Q: The target is a ricin B lectin domain-containing protein from Streptomycetaceae: MAQLESGLYTIQSGDARIGRARHEALDLSPKAVFANTDDQEAVWLVEAYPNNHYRLYAKGAPTAVEDLQPAGPLVSLLLDQGDAPEWELIPVDGVPDTYRIKSPQGSSWTVLEPGRQSRIEVIPVLEGSTAFTFARIGR

The starting binder is a nanobody: QVQLQESGGGLVQAGGSLRLSCAASGNIRIIHVMGWYRQAPGKEREFVAAIFRSGSAVYADSVKGRFTISRDNAKNTVYLQMNSLKPEDTAVYYCASNLTTYWGQGTQVTVSS

A model of the two together, with the target as the first chain:
């Protein structure tokens, strides 16, 4: 199974670009992460850890479930001091660079409304969680 | 909320070395990633290197093996050691934190043949 290297990436689910919004409140509150973001230049930093675990950074801040709950909307934590999780990336068989993304609590990144800009939800699913394709940039 | 100050740029012959520094001040607790971008005349700004709080680093392919990013947490400073410099490395080098969220003013690096 191919493991992602640490680096700069775009993330997509199908045609949906994943990321924080182009324009956000200027405060330090957690920032929403969207499918079909309006930021056409959204990029991610990926930091690889052992055993197919990763920290995923949107606009340079690590991601977590809102309020560090076991399930809920995905946010980027501007004030994180080590609480953001390492996400487990599970390869989709036969599809290059494409993964399901699971929290330590077993919830999965999920796009519930794939046709519009909508927040990523990190929720328990039994099968068919959303697949995300990572494309390395800056090579 | 974050201020970044680059230093260490200058003129160097091809094959030479330079070390750039970027000192961070202000609300340093919100800095998760520090890095460098560069912009040559007539070109778009491009990623060079970044370092995570863990100390792990990532590099653009064009600089791998020649450039090393490092950090000194006591000084809140990040360094870019640039070895085996080529004329193609000529650019303004910008320190950035959290990818593209905060920027320094840039420092010129010129590599002559």

How does it sit on the target?

A: Structures and outcomes here are computed, not measured, with each effect coming from a comparison of predicted interfaces. Numbering is sequential along each chain, without an antibody scheme.

The binder's V33 in CDR1, F52 in CDR2 and L99 in CDR3 cover a largely hydrophobic patch formed by target L8, V43, L45 and Y57. Around it, binder S54 and S56 hydrogen-bond to target E47, while binder H32 and R53 bond to the backbone of target loop residues L78 and D80.

Q: In the binder, R29 makes a backbone hydrogen bond with target Q81, S56 bonds to target E47, and V58 rests on target S6 and G7. Does R29I/S56D/V58L give the target a stronger partner?

A: No, a far weaker one is predicted, with no reliable pose. Aspartate may repel target E47, but this step cannot separate the three mutations.

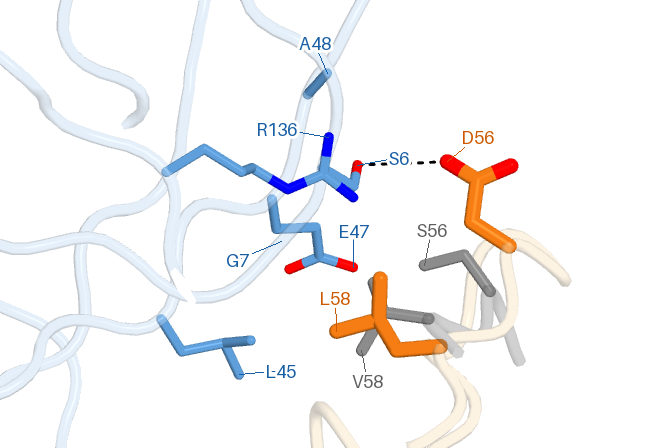
V58L and S56D near target S6, G7 and E47, with old side chains gray, new ones orange and target residues blue. Each close-up shows one of several predicted models, with close polar atoms joined by dashes; the text follows the consensus of the predictions, so the two can differ.

Q: I only have budget for variants that improve predicted binding. Binder A57 has no steady contact, and T101 bonds to the backbone of target K59. Does A57P/T101E qualify?

A: It qualifies; predicted binding goes up, making this the best design so far. E101 lies against target K59, plausibly helped by their opposite charges. P57 has no steady contact but may stiffen CDR2. Binder S56 loses its bond to target E47.

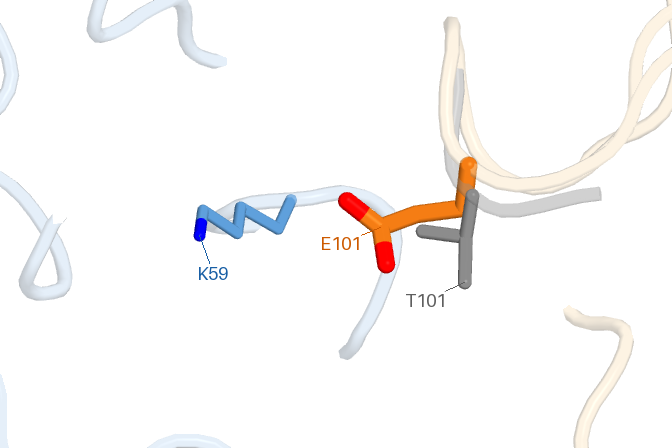
T101E beside target K59.

Q: Binder S56 now just grazes target E47, while L99 sits on target L8, V43 and L45. Should S56N/L99I go into affinity maturation?

A: It is optional; modelled binding seems unaffected, and the pair is not kept. N56 leans on target E47 and I99 also reaches target K59 and G60, but the extra contacts bring no evident gain.

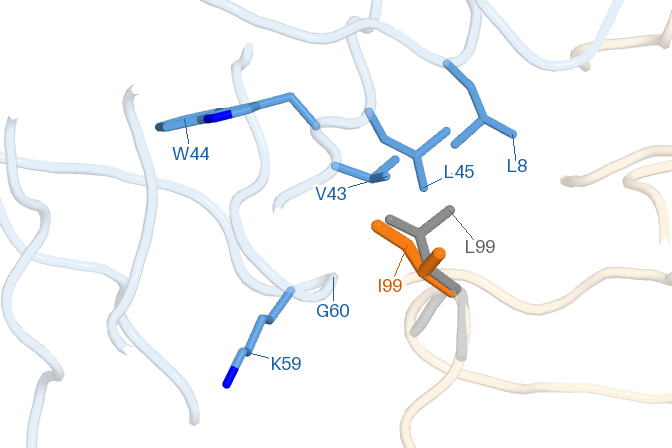
L99I among target L8, V43, L45, K59 and G60.

Q: Binder R29 brushes target L78 and Q81, and N98 rests on target G60. Does R29K/N98S make a stronger partner than the best design so far?

A: No, a weaker one is predicted. K29 keeps those light contacts, S98 only skims target K59 and G60, and binder H32 loses its packing against target Y57. That loosening may explain the decline.

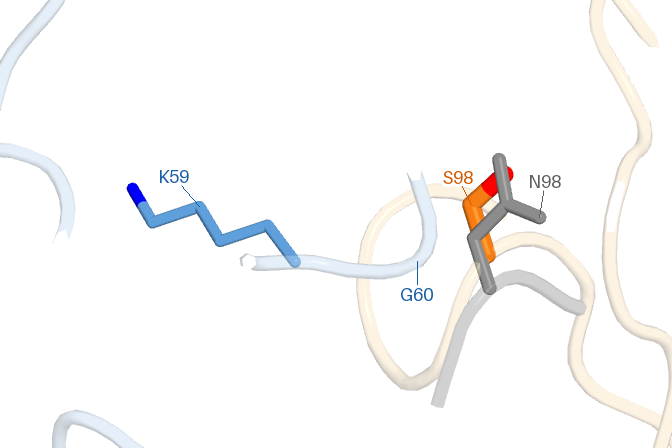
N98S beside target K59 and G60.

Q: Binder I30 touches target L28, F52 covers target L45, E47 and Y57, and V58 meets target S6 and G7. Does I30W/F52Y/V58M earn a place in the budget?

A: It doesn't; predicted binding drops sharply, and no dependable pose emerges. All three side chains grow, so crowding is a possible cause.

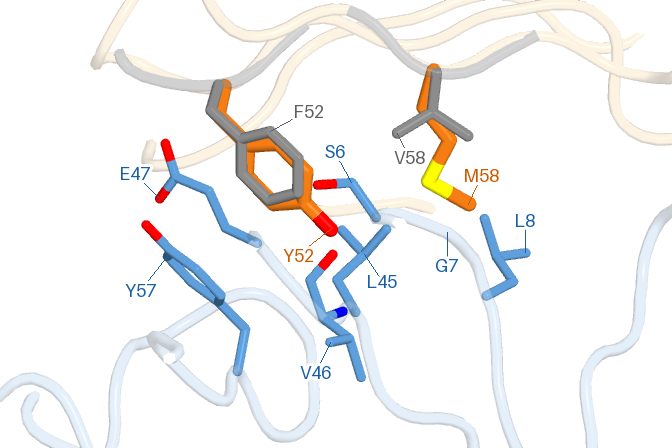
F52Y and V58M laid onto the earlier design's pose, near target S6, G7, L45, E47 and Y57.

Q: I30V/F52K changes the same binder residues over target L28 and the L45 patch. Should it go into maturation?

A: No; it seems to undermine modelled binding severely, leaving the placement uncertain. Lysine would put a charge where a ring covers hydrophobic surface, which is probably costly despite nearby target E47.

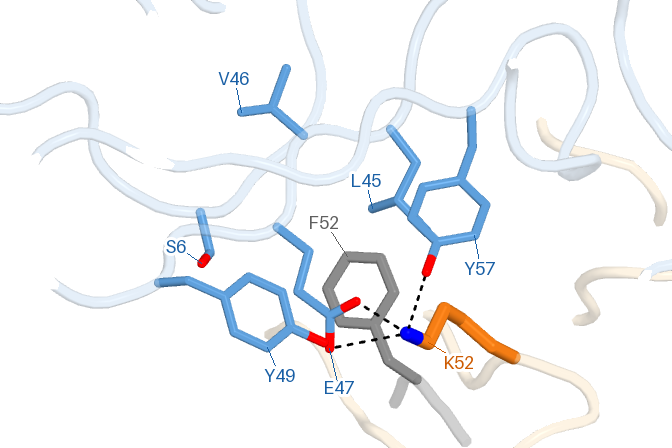
F52K near target L45, E47 and Y57.

Q: I30Y/F52H/E101N alters those two positions plus the glutamate against target K59. Is this a stronger partner?

A: No, the prediction is a far weaker one, without a trustworthy pose. Histidine's smaller, more polar ring may suit the patch poorly, and asparagine gives up the charge facing target K59.

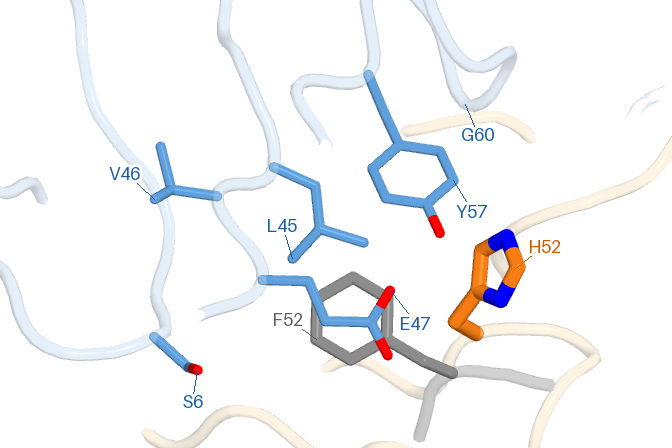
F52H near target L45, E47 and Y57.

Q: Binder R29 lightly touches target L78 and Q81, and R53 bonds to the backbone of target D80. Does R29S/R53F qualify?

A: It doesn't; computed binding falls steeply. S29 grazes target L79, and F53 finds no steady contact. Phenylalanine's side chain cannot replace arginine's hydrogen bond, a likely contributor.

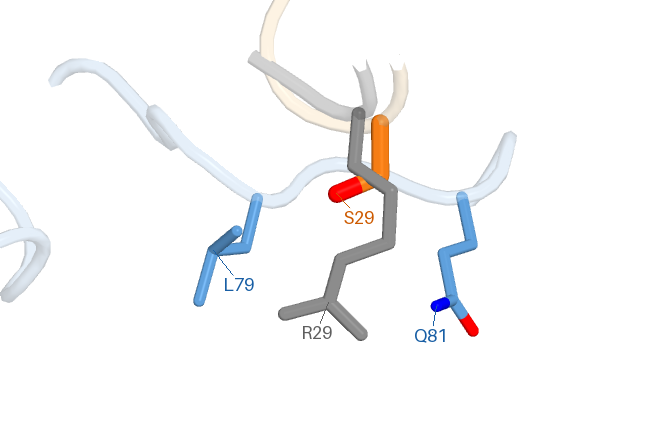
R29S near target L79 and Q81.

Q: Binder F52 and L99 share target L45 and cover neighbouring parts of its patch. Does F52L/L99I belong in the maturation round?

A: No; predicted binding suffers greatly, and the pose is unresolved. Since L99I is tolerated alongside S56N, suspicion falls on F52L: hydrophobicity without the flat ring may not suffice.

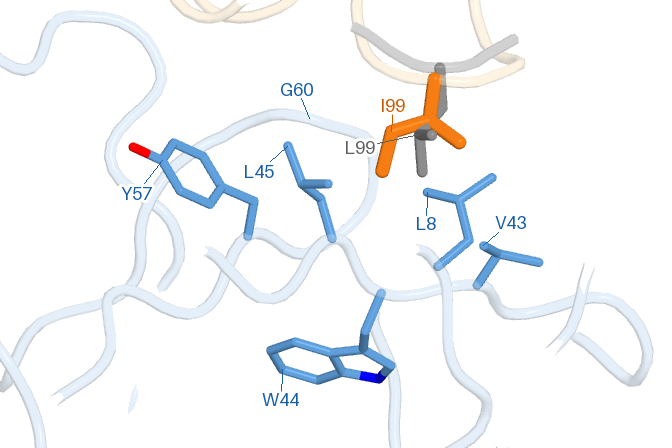
L99I near target L8, V43 and L45.

Q: Binder Y59 skims target R136, and N98 lies on target G60. Does Y59D/N98Q give a stronger partner?

A: No, a weaker one is expected. D59 still skims target R136 and Q98 still meets target G60, so the contacts don't explain the loss.

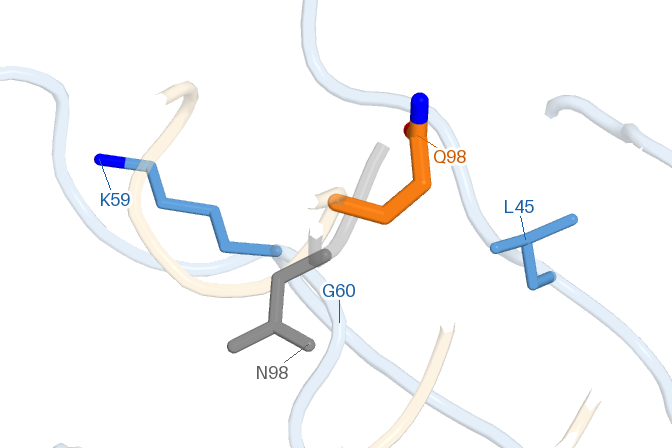
N98Q near target L45, K59 and G60.

Q: Binder S56 grazes target E47, V58 rests on target S6 and G7, and T100 has no steady contact. Is S56N/V58A/T100G worth the budget?

A: It is; predicted binding rises, and this becomes the best design so far. N56 hydrogen-bonds to target E47, A58 keeps target S6, and G100 has no steady contact. Target R136 gains a backbone hydrogen bond with binder Y59 and a salt bridge with framework D61, although D61 also nears the like-charged target E5. The smaller alanine may let this edge settle closer, but no mutation is isolated.

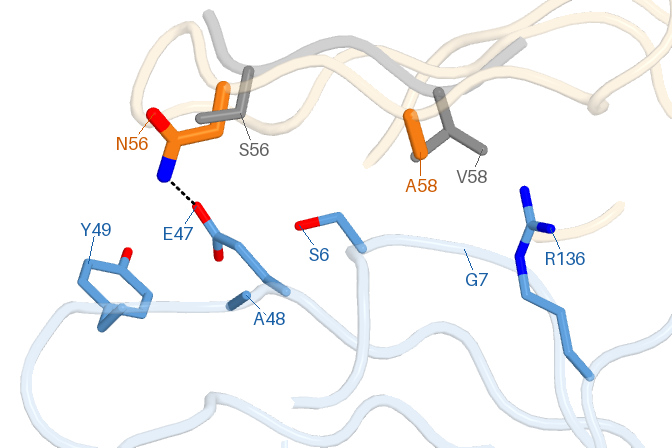
V58A and S56N near target S6, G7, E47 and R136.

Q: Binder F52 covers target L45, E47 and Y57, while P57 brushes target S6. Should F52W/P57G go into maturation?

A: No; modelled binding is far weaker. W52 additionally reaches target S6 and G7, but G57 has no steady contact and binder V33 loses target Y57. The larger ring may displace its neighbours, or glycine may loosen CDR2.

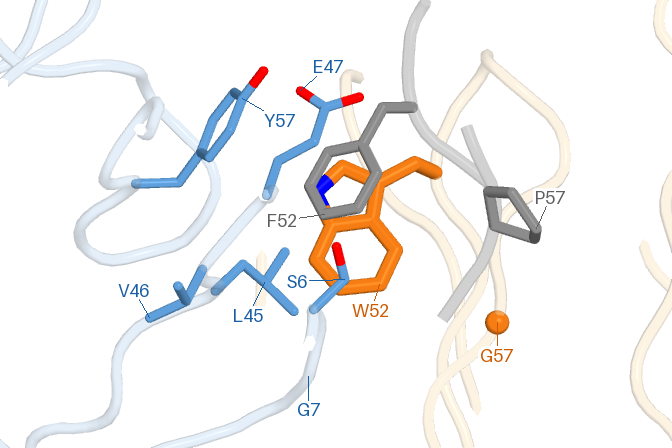
F52W and P57G near target S6, G7, L45, E47 and Y57.

Q: In CDR3, N98 touches target G60, and L99 now spans target L8, V43, W44, L45, K59 and G60. Does N98G/L99I make a stronger partner?

A: Yes, a stronger one is predicted, and it becomes the best design so far. G98 grazes target L45 and G60, and I99 sits on target V43, L45 and K59. Binder F52 gains target V46, and binder E101 regains its packing against target K59. Glycine may give the loop freedom to seat better.

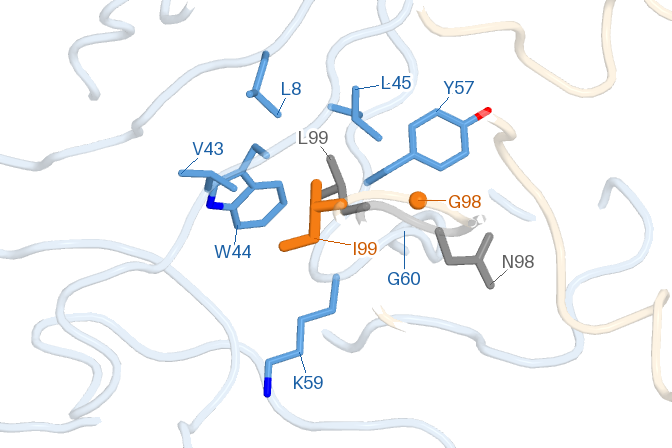
L99I and N98G near target V43, L45, K59 and G60.

Q: Binder I99 meets target V43, L45 and K59, and E101 shares that lysine. Does I99L/E101I qualify?

A: It doesn't; predicted binding goes down. L99 adds target W44, and I101 still touches target K59. Binder F47 gains target L45, while binder V33 trades target Y57 for G60. Lost charge attraction may matter, though the return to leucine could too.

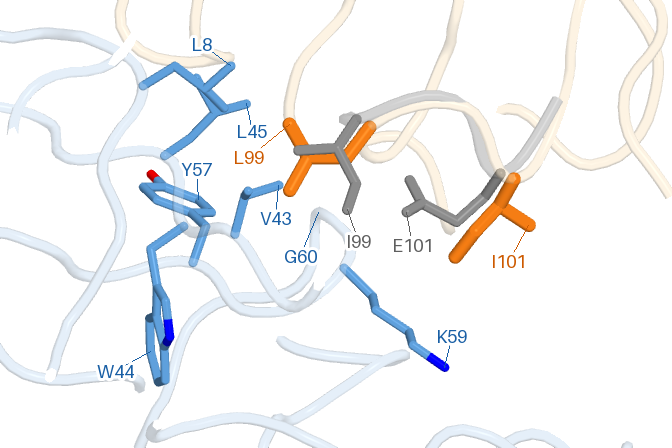
I99L and E101I near target V43, W44, L45 and K59.

Q: Binder I30 rests on target L28, and F52 on target L45, V46, E47 and Y57. Should I30A/F52T go forward to maturation?

A: No; it seems to weaken computed binding greatly. A30 only brushes target L28, L78 and L79. T52 bonds to target E47 and keeps Y57, but leaves L45 and V46. Binder S54 loses its bond to target E47, and I99 loses target L45. New contacts, including a bond from binder N56 to target Y49, apparently cannot replace the hydrophobic cover.

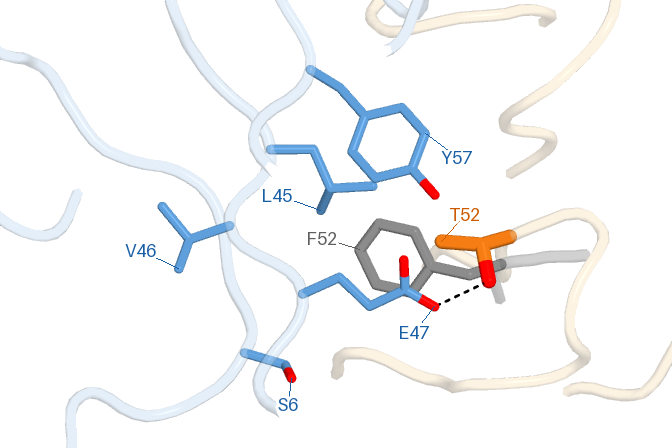
F52T near target L45, V46, E47 and Y57.

Q: Binder G98 skims target L45 and G60, and E101 lies against target K59. Does restoring the starting residues with G98N/E101T give a stronger partner?

A: No, a weaker one is predicted. N98 rests on target G60, while T101 hardly reaches target K59. Binder I99 trades target V43 for L8 and G60, binder F52 loses target V46, and binder V33 loses target Y57. This suggests that CDR3 influences how the whole patch fits.

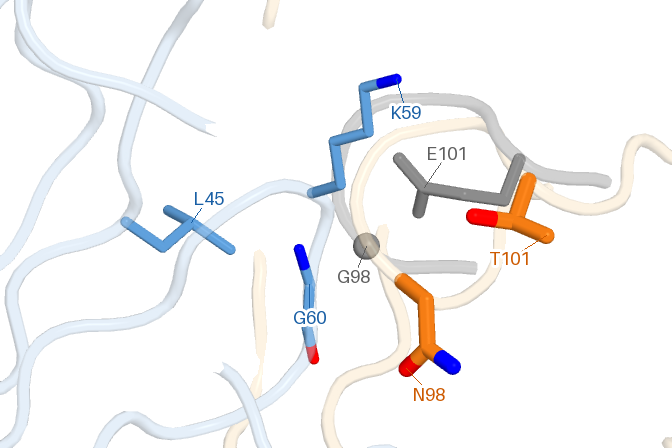
G98N and E101T near target L45, K59 and G60.

Q: Binder R29 grazes target L78, L79 and Q81, and F52 covers target L45, V46, E47 and Y57. Does R29M/F52K make the budget?

A: It doesn't; expected binding drops heavily, with no credible pose. Both variants carrying F52K fare this way, which points toward the lysine without isolating it.

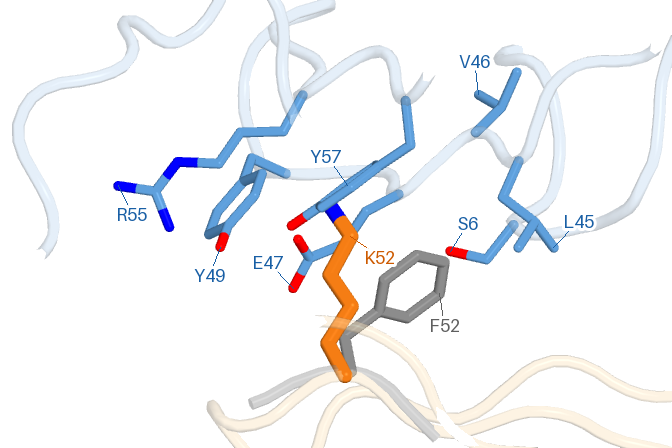
F52K laid onto the earlier design's pose, near target L45, V46, E47 and Y57.

Q: Binder F52 covers that same patch, and N56 bonds to target E47. Should F52M/N56H enter maturation?

A: No; predicted binding is far weaker, and the binder cannot be placed reliably. Flexible methionine may substitute poorly for a flat ring, and histidine may disrupt the bond to target E47.

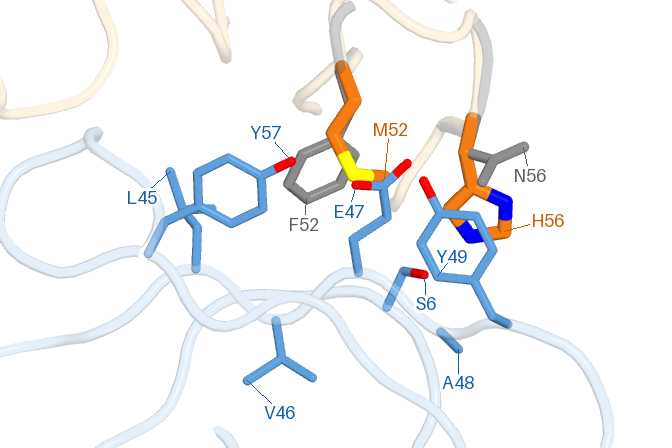
F52M and N56H laid onto the earlier design's pose, near target L45, E47, Y49 and Y57.

Q: Which design comes out best overall?

A: The one carrying S56N/A57P/V58A/N98G/L99I/T100G/T101E, which has a confidently modelled interface and is predicted to bind far better than the start: QVQLQESGGGLVQAGGSLRLSCAASGNIRIIHVMGWYRQAPGKEREFVAAIFRSGNPAYADSVKGRFTISRDNAKNTVYLQMNSLKPEDTAVYYCASGIGEYWGQGTQVTVSS

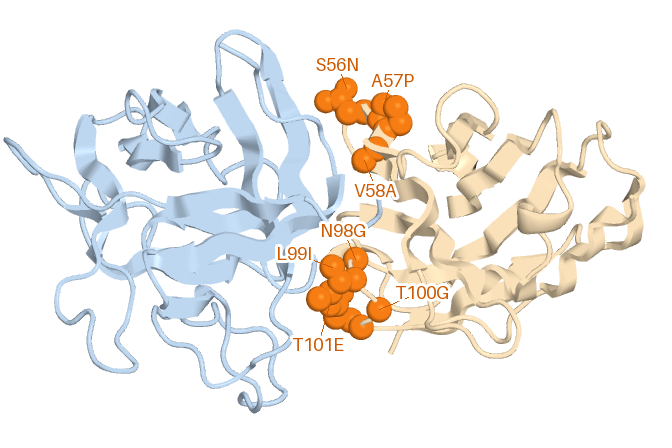
The whole final complex, with the target pale blue, the binder pale orange and side chains that differ from the start as orange spheres.

Q: What does this target want from a binder?

A: The predictions favor a closely fitted hydrophobic centre, with binder F52, V33 and I99 around target L45. Every variant replacing F52 fares far worse, whether the substitute is aromatic, aliphatic, polar or charged, although each also carries another mutation.

Around that centre, they favor hydrogen-bond donors at binder S54 and N56 facing target E47, binder H32 and R53 bonding to the backbone of target L78 and D80, and hydrophobic I30 on target L28. Acidic residues at binder E101 and D61 suit target K59 and R136. Small residues at binder 58, 98 and 100 and proline at 57 belong to the favored combinations, with their individual shares unknown.

The predictions argue against replacing F52, giving up the R53 hydrogen bond or removing the charge at 101, and, more tentatively, against placing an acid beside target E47 or adding bulk at binder 58.